A nanobody against a Leptospira cysteine hydrolase

A tyrosine on a strand of the isochorismatase family cysteine hydrolase from Leptospira yasudae offered a binder an aromatic ring, a hydroxyl and an open stretch of backbone. A nanobody directed at this site was varied by mutation, each variant being made from the best design so far and compared with it. All structures and outcomes came from computer prediction, and none was measured in an experiment.

Target sequence: MKNALIVNDFQKDFTSDNGFYAKRHPNRRKIIEAKTNLRSLLRSERSFDRYIIASNYKENQFEEDLSMCIPNTEGHELDFELSDTTNLFYKEEHSIFSNRKLTEELQQENYDSLFLTGFLAEYCVYKSALDSFNLGLNTYIIPECIGTADEKYESSIQKIQELGAKSISLTEFQMSFIESNP

Starting nanobody: EVQLVESGGGLVQPGGSLRLSCAASGVTFEIEKMGWFRQAPGKGREFVATHDIYNGKERTNYADSVKGRFTISRDNAGNSVYLQMNSLRAEDTAVYYCLFIIIISPEDGYARIYWGQGTQVTVSS

Structure prediction before any mutation:
């Protein structure tokens, strides 16, 4: 079996207490839970390939005064640590499939399943799930590893599931795909 | 093939100074960012300092715990980054890792994060 873990927009402007999103959205329990769970997954011994995607946005890209994940700012930095060499894909739009090289690699590698995680549920994760479905890729979400503002979380997960995306719990994913290293 | 080699660690008394170096070889395109991270026993890897170029100007960022004591700099000719550490404290004891983010294919939006092997810094009386 060959599986891929997709980690989207795990960047300080989305996830850090000092990031752009935290300044506008005080109710962020679902973001904090997702980043804690993702950090745990990223430390585990690999039984899957990892794809780290980060946004390179411009000032006011989606609306006036919305400036986040701008290259060479603290908010653009990844909000987790890896201890090994890691491939990194950049995107300038919501969907991860806007990156052509990433799209070609995911289609060429014949993964049995893609596991979609990251931020924000109603934007980049939703759009990526939609594109993954339209590309015929077998895609799951891990809801405990997806975040957005608390008031938007449940409806956003529901909308992703309504696209036809399958869900797997974090516990079931860990039991199925993580090699324990006691 | 990109390789990073750190040097300059060691044992030093509190209040002392060390200079860490990290050299990158095998770089075929552009270095987007250089930095230093550290890891104390039983802890996760912690940000220390970064250096990049933004709008043609050098830009540096530091963790609050090291501001005013540590200085990051680079050698343009050798693809090297340095960390000058002054006024060292016991809590600075850690393995220090250099980090380079190197653009592999700008047209494909593809880069790679490279870590050095680490160099031990011990601050003890």
């Amino acid at each position: 079996m060959k599986n891929a873990l997709i980690v989207n927009d795990f960047q300080k402007d989305f996830t850090s207490d000092n990031g752009f999103y935290a300044k506008r959205h005080p109710n962020r329990r679902k973001i904090i839970e997702a980043k804690t769970n993702l950090r745990s997954l990223l430390r585990s011994e690999r039984s899957f390939d990892r794809y780290i995607i980060a946004s390179n946005y411009k000032e006011n890209q989606f609306e006036e005064d919305l400036s986040m994940c701008i290259p060479n700012t603290e908010g653009h930095e990844l909000d987790f640590e890896l201890s090994d060499t890691t491939n990194l894909f950049y995107k300038e739009e919501h969907s991860i499939f806007s990156n052509r090289k990433l799209t070609e690699e995911l289609q060429q590698e014949n993964y049995d399943s893609l596991f979609l995680t990251g931020f924000l549920a109603e934007y980049c994760v939703y759009k990526s799930a939609l594109d993954s479905f339209n590309l015929g890729l077998n895609t799951y979400i891990i809801p405990e590893c997806i975040g957005t503002a608390d008031e938007k979380y449940e409806s956003s997960i529901q909308k992703i599931q309504e696209l036809g995306a399958k869900s797997i719990s974090l516990t079931e994913f860990q039991m199925s795909f993580i090699e324990s290293n006691p | 093939e990109v390789q990073l080699v750190e040097s300059g660690g060691g044992l030093v008394q509190p209040g002392g100074s060390l200079r860490l170096s990290c050299a990158a070889s095998g770089v075929t395109f552009e270095i987007e960012k250089m930095g230093w991270f550290r890891q104390a026993p039983g802890k996760g890897r912690e940000f220390v300092a970064t250096h990049d170029i933004y709008n043609g100007k050098e830009r540096t960022n530091y963790a609050d715990s090291v501001k005013g004591r540590f200085t990051i700099s680079r050698d343009n000719a050798g693809n090297s980054v340095y960390l000058q550490m002054n006024s060292l404290r016991a809590e600075d004891t850690a393995v220090y890792y250099c980090l380079f983010i190197i653009i592999i294919s700008p047209e494909d939006g593809y880069a790679r994060i490279y870590w050095g092997q680490g160099t031990q810094v011990t601050v003890s009386s």

Residues are numbered sequentially along each chain, without an antibody numbering scheme. In the starting model, the binder's CDR3 residues Gly109, Ala111 and Ile113 made backbone hydrogen bonds with the target's Tyr90, Leu88 and Thr86, much as neighbouring strands pair in a sheet. In CDR1, Glu32 hydrogen-bonded to target Tyr90 and Lys33 formed a salt bridge with target Glu77, while CDR2 met the target loop at Asn72.

Tyr54→Phe in CDR2, with Gly109→Trp and Tyr110→Gly in CDR3, was predicted to weaken binding. Tyr54 had rested on target Asn72, Gly109 had bonded to target Tyr90 and Asn99, and Tyr110 had covered target Asn87, Phe89 and Lys101. The variant could not be placed reliably, so any harm from moving the bulk from position 110 to 109 remained conjecture.

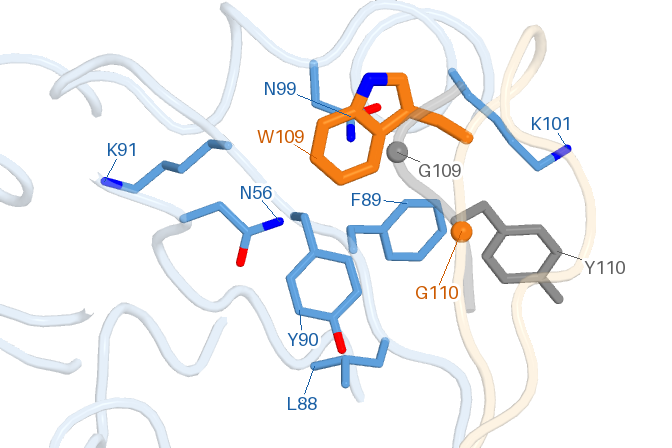
Gly109→Trp and Tyr110→Gly near target Phe89, Tyr90 and Asn99, with the variant laid onto the earlier pose, old side chains gray, new ones orange and target residues blue. In every panel, a dashed line is a polar contact in that particular model; a bond that most other predictions lack is treated as absent in the text.

With Tyr110→Gln and Tyr114→His in CDR3, the modelled interaction got weaker. Glutamine could in principle replace the hydrogen bond from Tyr110 to target Asn87, but not the ring's broad surface, and histidine offered less to pack on target Thr85. No dependable pose emerged to test either idea.

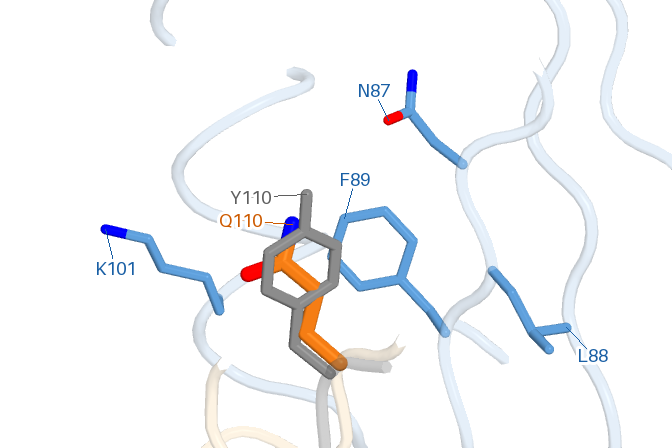
Tyr110→Gln beside target Asn87, Phe89 and Lys101.

Tyr114→Phe alone left predicted binding essentially unchanged and was not kept. The ring that had lain against target Thr85 remained, suggesting that the hydroxyl mattered little, although this variant's pose was also uncertain.

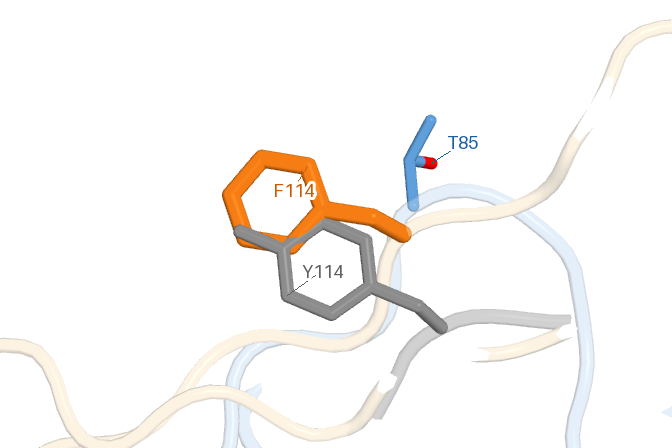
Tyr114→Phe beside target Thr85.

Predicted binding was reduced by Arg59→Asp in CDR2 together with Ala111→Thr and Ile113→Tyr in CDR3. Arg59 had donated a hydrogen bond to the backbone of target Asn72, which aspartate cannot do, and the other mutations enlarged residues paired with target Leu88 and Thr86. Without a trustworthy pose, the cause stayed open.

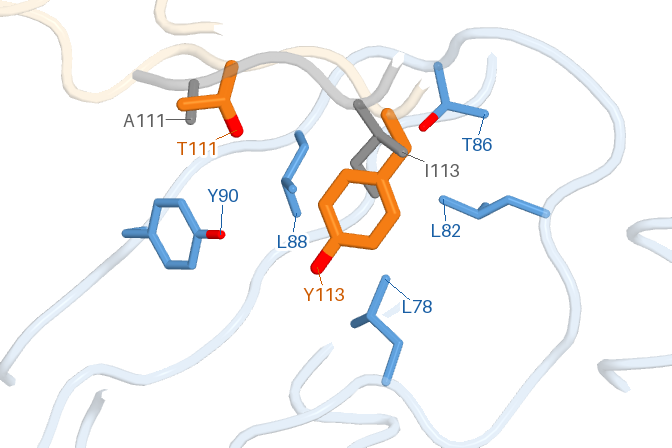
Ile113→Tyr and Ala111→Thr near target Leu82, Thr86, Leu88 and Tyr90.

Asp52→Ser in CDR2 made the modelled interaction much stronger, and this variant became the best design so far. The aspartate had made no steady contact, whereas serine hydrogen-bonded to target Asn72. The binder also gained packing of Glu32, Phe37 and Tyr54 on target Tyr90, Glu81 and Pro71, respectively. A small neutral side chain probably let CDR2 settle against a loop with acidic residues nearby.

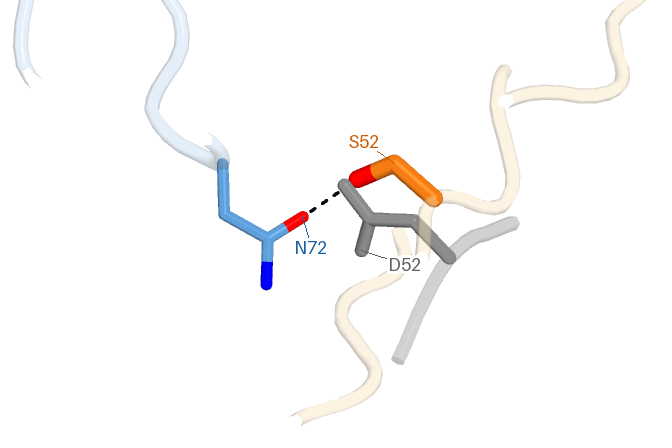
Asp52→Ser beside target Asn72.

The combination of Arg59→Tyr, Asp108→Trp and Tyr110→Leu was predicted to weaken binding. Tyr59 still touched target Asn72 but lacked arginine's hydrogen bond, and the backbone bond from binder Lys57 to Asn72 disappeared too. In CDR3, Trp108 preserved the aspartate's contacts with target Asn99 and Lys101, while Leu110 lost both the hydrogen bond to target Asn87 and the reach to Lys101. A new bond from binder Thr50 to target Glu77 apparently did not compensate.

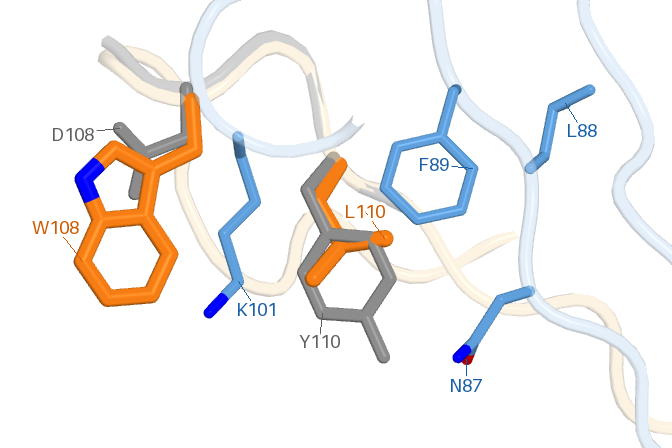
Tyr110→Leu and Asp108→Trp near target Asn87, Phe89 and Lys101.

Ile53→Ser in CDR2 and Ile113→Leu in CDR3 improved predicted binding, and both were carried forward. Position 53 only grazed target Asn72 before and after. Leu113 kept the backbone bond to target Thr86 and extended its packing from Thr86 and Leu88 to Leu82, Thr85 and Asn87. Leucine branches farther from the backbone than isoleucine, which may suit this patch. Binder Arg59 also gained a salt bridge with target Glu77, although Glu32, Phe37 and Arg112 lost some packing. Neither mutation was tested alone.

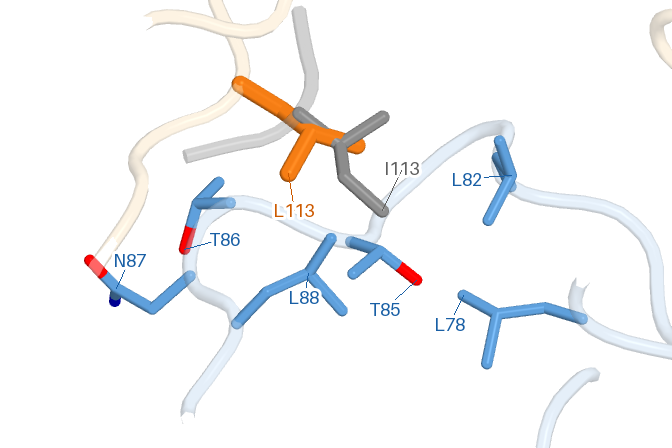
Ile113→Leu among target Leu82, Thr85, Thr86, Asn87 and Leu88.

The modelled interaction got weaker with Gly109→Asp and the reversal Leu113→Ile. Asp109 retained glycine's backbone bonds and packed on target Tyr90, but brought a negative charge close to target Glu92. Ile113 retreated to target Thr86 and Leu88. Repulsion or poorer packing could each have outweighed the contacts regained by binder Phe37 and Arg112.

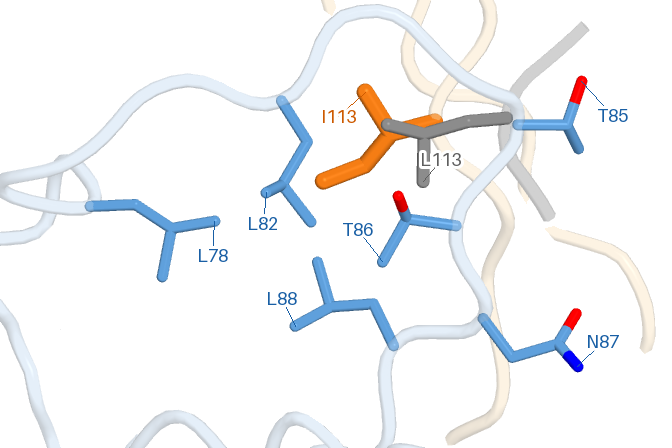
Leu113→Ile among target Leu82, Thr86 and Leu88.

Tyr54→Thr with Tyr110→Trp greatly reduced predicted binding. Threonine kept contact with target Asn72 but not Pro71, a natural partner for an aromatic ring. Tryptophan lay on target Phe89 and Lys101 but lost Asn87, so a larger ring did not mean wider coverage. The salt bridge from binder Arg59 and part of Leu113's packing were also lost.

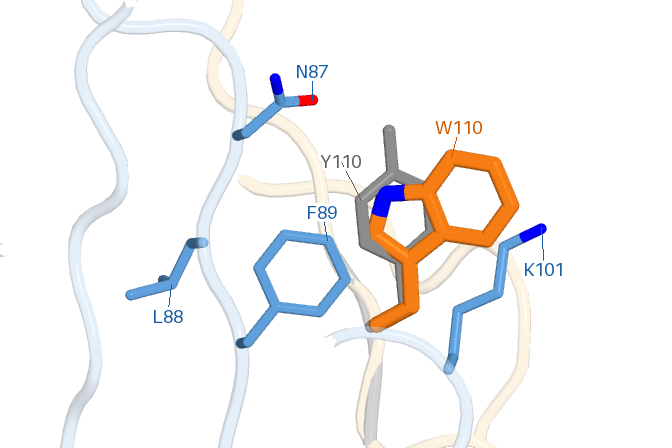
Tyr110→Trp beside target Asn87, Phe89 and Lys101.

On its own, Ile104→Arg in CDR3 was predicted to weaken binding severely. Ile104 had no steady target contact and the variant had no reliable pose, so contacts did not explain the result. The isoleucine may have supported the loop's own shape.

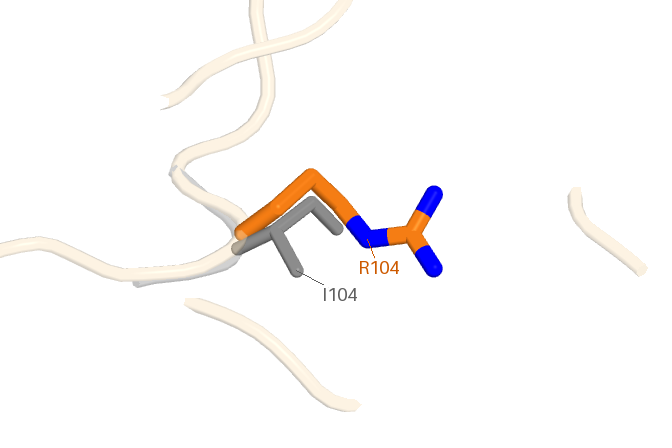
Ile104→Arg, with no target residue close enough to be drawn.

Ser53→Glu, Tyr54→Phe and Ala111→Leu together made the modelled interaction much weaker. They added a charge near target Asn72, removed a hydroxyl from the ring on target Pro71, and enlarged the residue paired with target Leu88. Crowding at position 111 was plausible, but the variant's placement was too uncertain to tell.

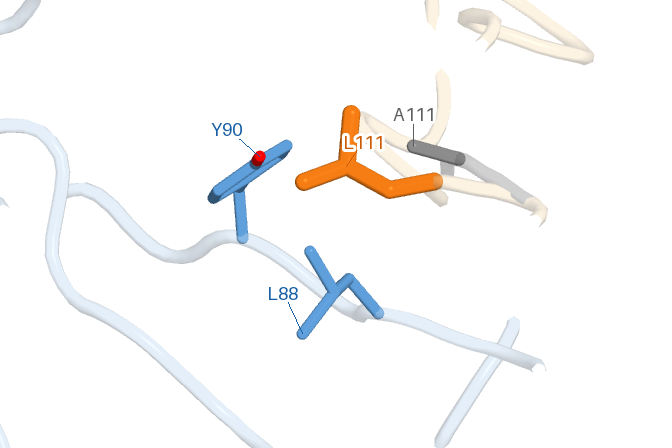
Ala111→Leu near target Leu88 and Tyr90, with the variant laid onto the earlier pose.

For Tyr54→Asn with Leu113→Ile, predicted binding fell sharply. Asparagine, like threonine, touched target Asn72 but missed Pro71. Ile113 kept its backbone bond but packed only on target Leu88. Gains by binder Arg112, Tyr114 and Trp115 along the target's Leu82 to Asn87 stretch apparently could not offset these losses.

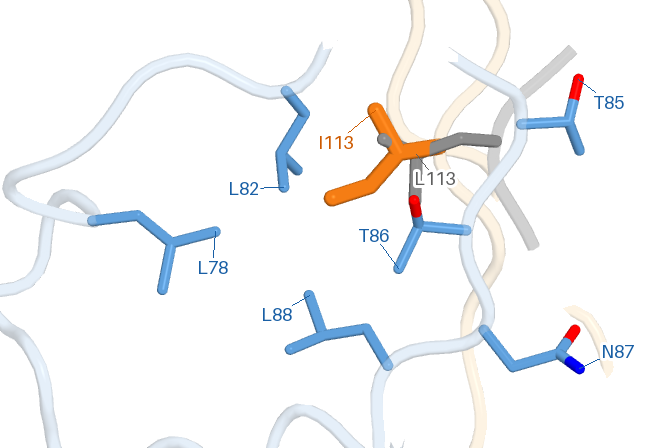
Leu113→Ile near target Leu82, Thr86 and Leu88.

Ile103→Pro and Tyr110→Gln, both in CDR3, produced a far weaker modelled interaction. Position 103 lost its slight touch on target Tyr90, and proline may have distorted the loop. Gln110 packed only on target Phe89, giving up Asn87 and Lys101. Binder Leu113 also lost packing, while Arg112 and Trp115 gained contacts.

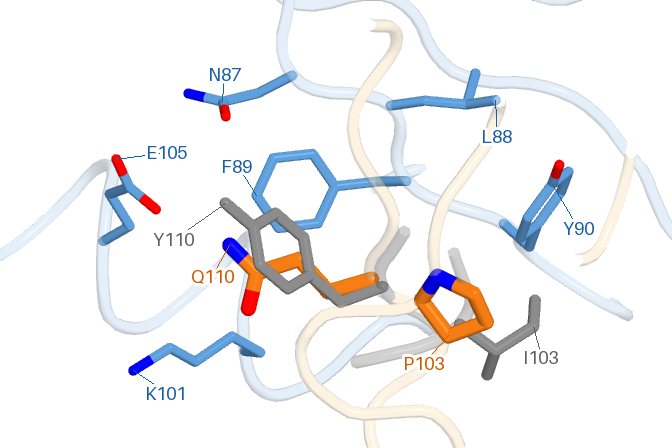
Tyr110→Gln and Ile103→Pro near target Asn87, Phe89, Tyr90 and Lys101.

Ser53→Thr with Tyr110→Ile was predicted to weaken binding. Position 53 stayed marginal beside target Asn72. Ile110 reached target Asn87, Phe89 and Lys101, as tyrosine had, but could not hydrogen-bond to Asn87, which binder Leu113 also stopped touching. Despite added packing on target Tyr90 and Thr85, an aliphatic side chain seemed an incomplete substitute for the phenol ring.

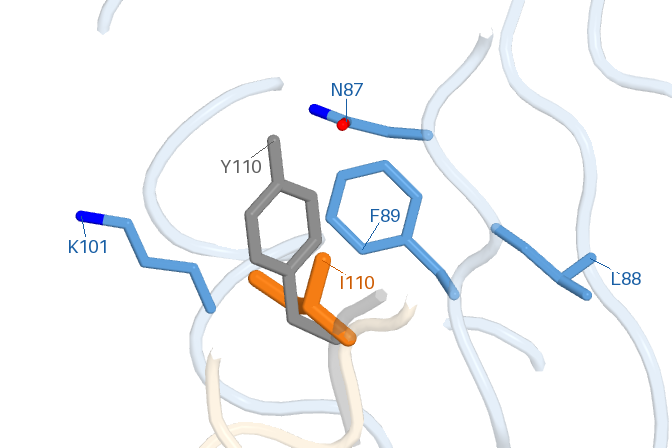
Tyr110→Ile beside target Asn87, Phe89 and Lys101.

Asn55→Asp in CDR2, with Asp108→Arg and Gly109→Asn in CDR3, was predicted to strengthen binding, giving a new best design so far. Position 55 made no steady contact in either form. Arg108 gave up contacts with target Asn99 and Lys101 and merely brushed Tyr90. Asn109 kept the backbone bonds and added a hydrogen bond and packing with target Asn99, while binder Glu32 and Ala111 gained packing on Tyr90. An amide can engage Asn99 without placing a charge near target Glu92, an attractive explanation, though no variant isolated it.

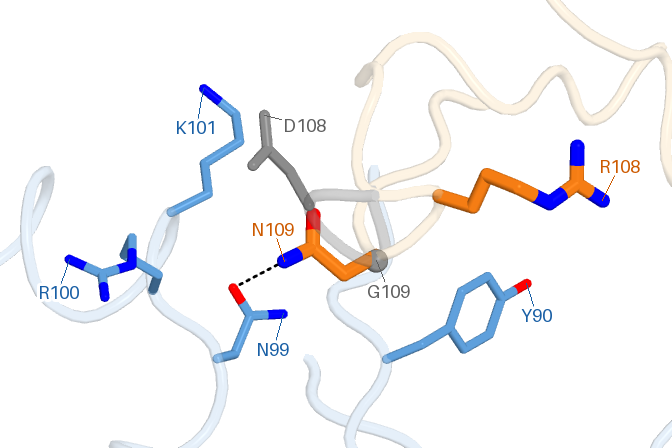
Gly109→Asn and Asp108→Arg near target Tyr90, Asn99 and Lys101.

Ser52→Tyr alone greatly reduced predicted binding. Tyrosine exchanged the hydrogen bond to target Asn72 for a hydrogen bond and packing with target Glu77. Binder Lys57 lost its bond to Asn72, and Arg59 its salt bridge with Glu77. The large ring seemed to gain its own contacts at its neighbours' expense.

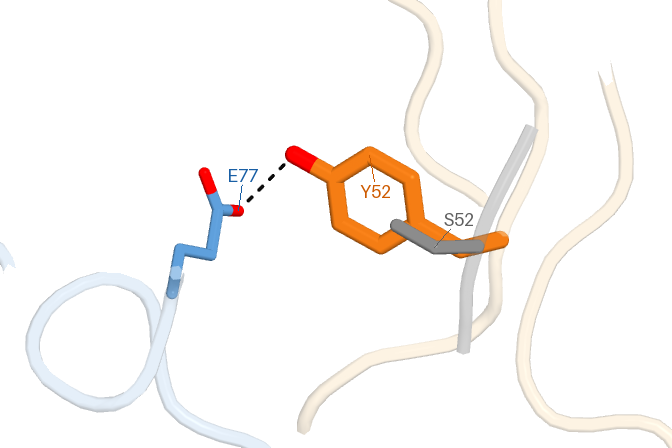
Ser52→Tyr beside target Glu77, with the old binder laid onto the new pose.

With Lys57→Gln, Arg59→Lys and Leu113→Phe, the modelled interaction got weaker. Gln57 kept the backbone bond to target Asn72, and Phe113 touched the same residues as leucine. Lys59, however, lost arginine's salt bridge with target Glu77 and only skimmed Asn72, Thr73 and Glu74. This suggested that positive charge alone could not replace the longer, flat-ended arginine.

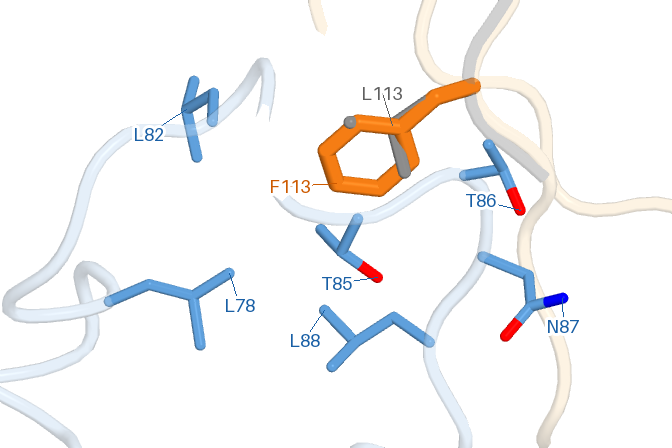
Leu113→Phe among target Leu82, Thr85, Thr86, Asn87 and Leu88.

Lys33→Tyr in CDR1 was predicted to weaken binding markedly. The lysine by then only lightly touched target Glu77, yet the variant adopted a different pose, with Tyr33 against target Asp112. So slight a contact hardly explained the shift, although bulk or lost charge near the acidic loop may have contributed.

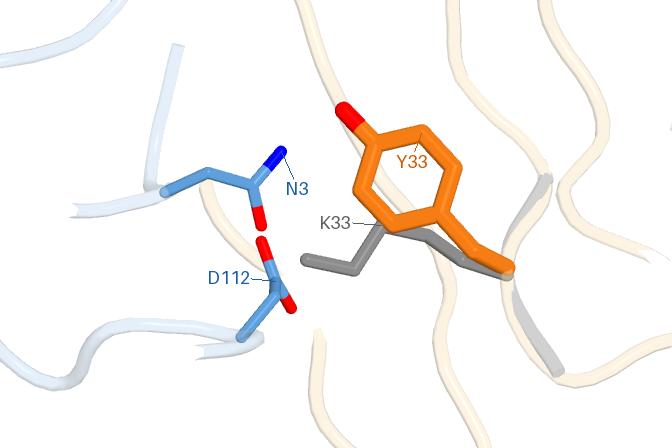
Lys33→Tyr near target Asn3 and Asp112, with the old binder laid onto the new pose.

The best design overall carried Asp52→Ser, Ile53→Ser, Asn55→Asp, Asp108→Arg, Gly109→Asn and Ile113→Leu. Its predicted binding was much stronger than that of the starting nanobody, and its interface was modelled with confidence.

Final sequence: EVQLVESGGGLVQPGGSLRLSCAASGVTFEIEKMGWFRQAPGKGREFVATHSSYDGKERTNYADSVKGRFTISRDNAGNSVYLQMNSLRAEDTAVYYCLFIIIISPERNYARLYWGQGTQVTVSS

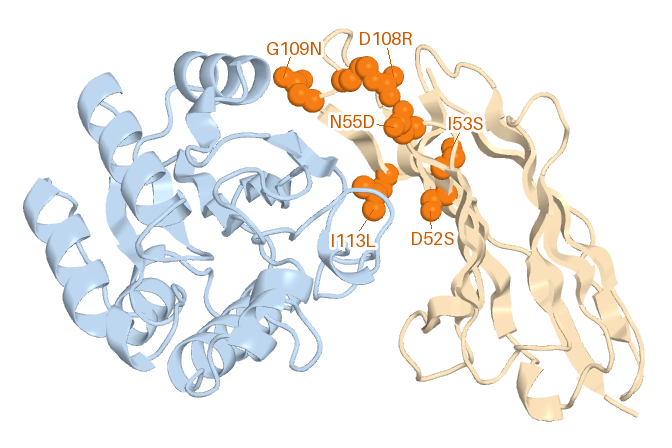
The whole final complex, with the target pale blue, the binder pale orange and side chains that differ from the start as orange spheres.

Along the target's Thr86 to Tyr90 stretch, the predictions favored backbone pairing through binder positions 109, 111 and 113. The preferred side chains were a neutral amide at 109 for target Asn99, tyrosine at 110 across target Asn87, Phe89 and Lys101, a small alanine at 111, and leucine at 113 reaching target Leu82 and Leu88. Binder Glu32 on target Tyr90 and framework Trp115 on target Leu82 and Ser83 flanked this pairing. At the target's Asn72 loop, the predictions favored a small hydroxyl at binder position 52, tyrosine at 54 against target Pro71, a backbone bond from 57, and arginine at 59 for target Glu77.

Single mutations argued most clearly against charge or bulk at binder position 52, tyrosine at 33 and arginine at 104. On the less certain evidence of combined mutations, the predictions also disfavored replacing Tyr54, Arg59 or Tyr110, enlarging Ala111, returning to isoleucine at 113, and placing an acid at 109 beside target Glu92.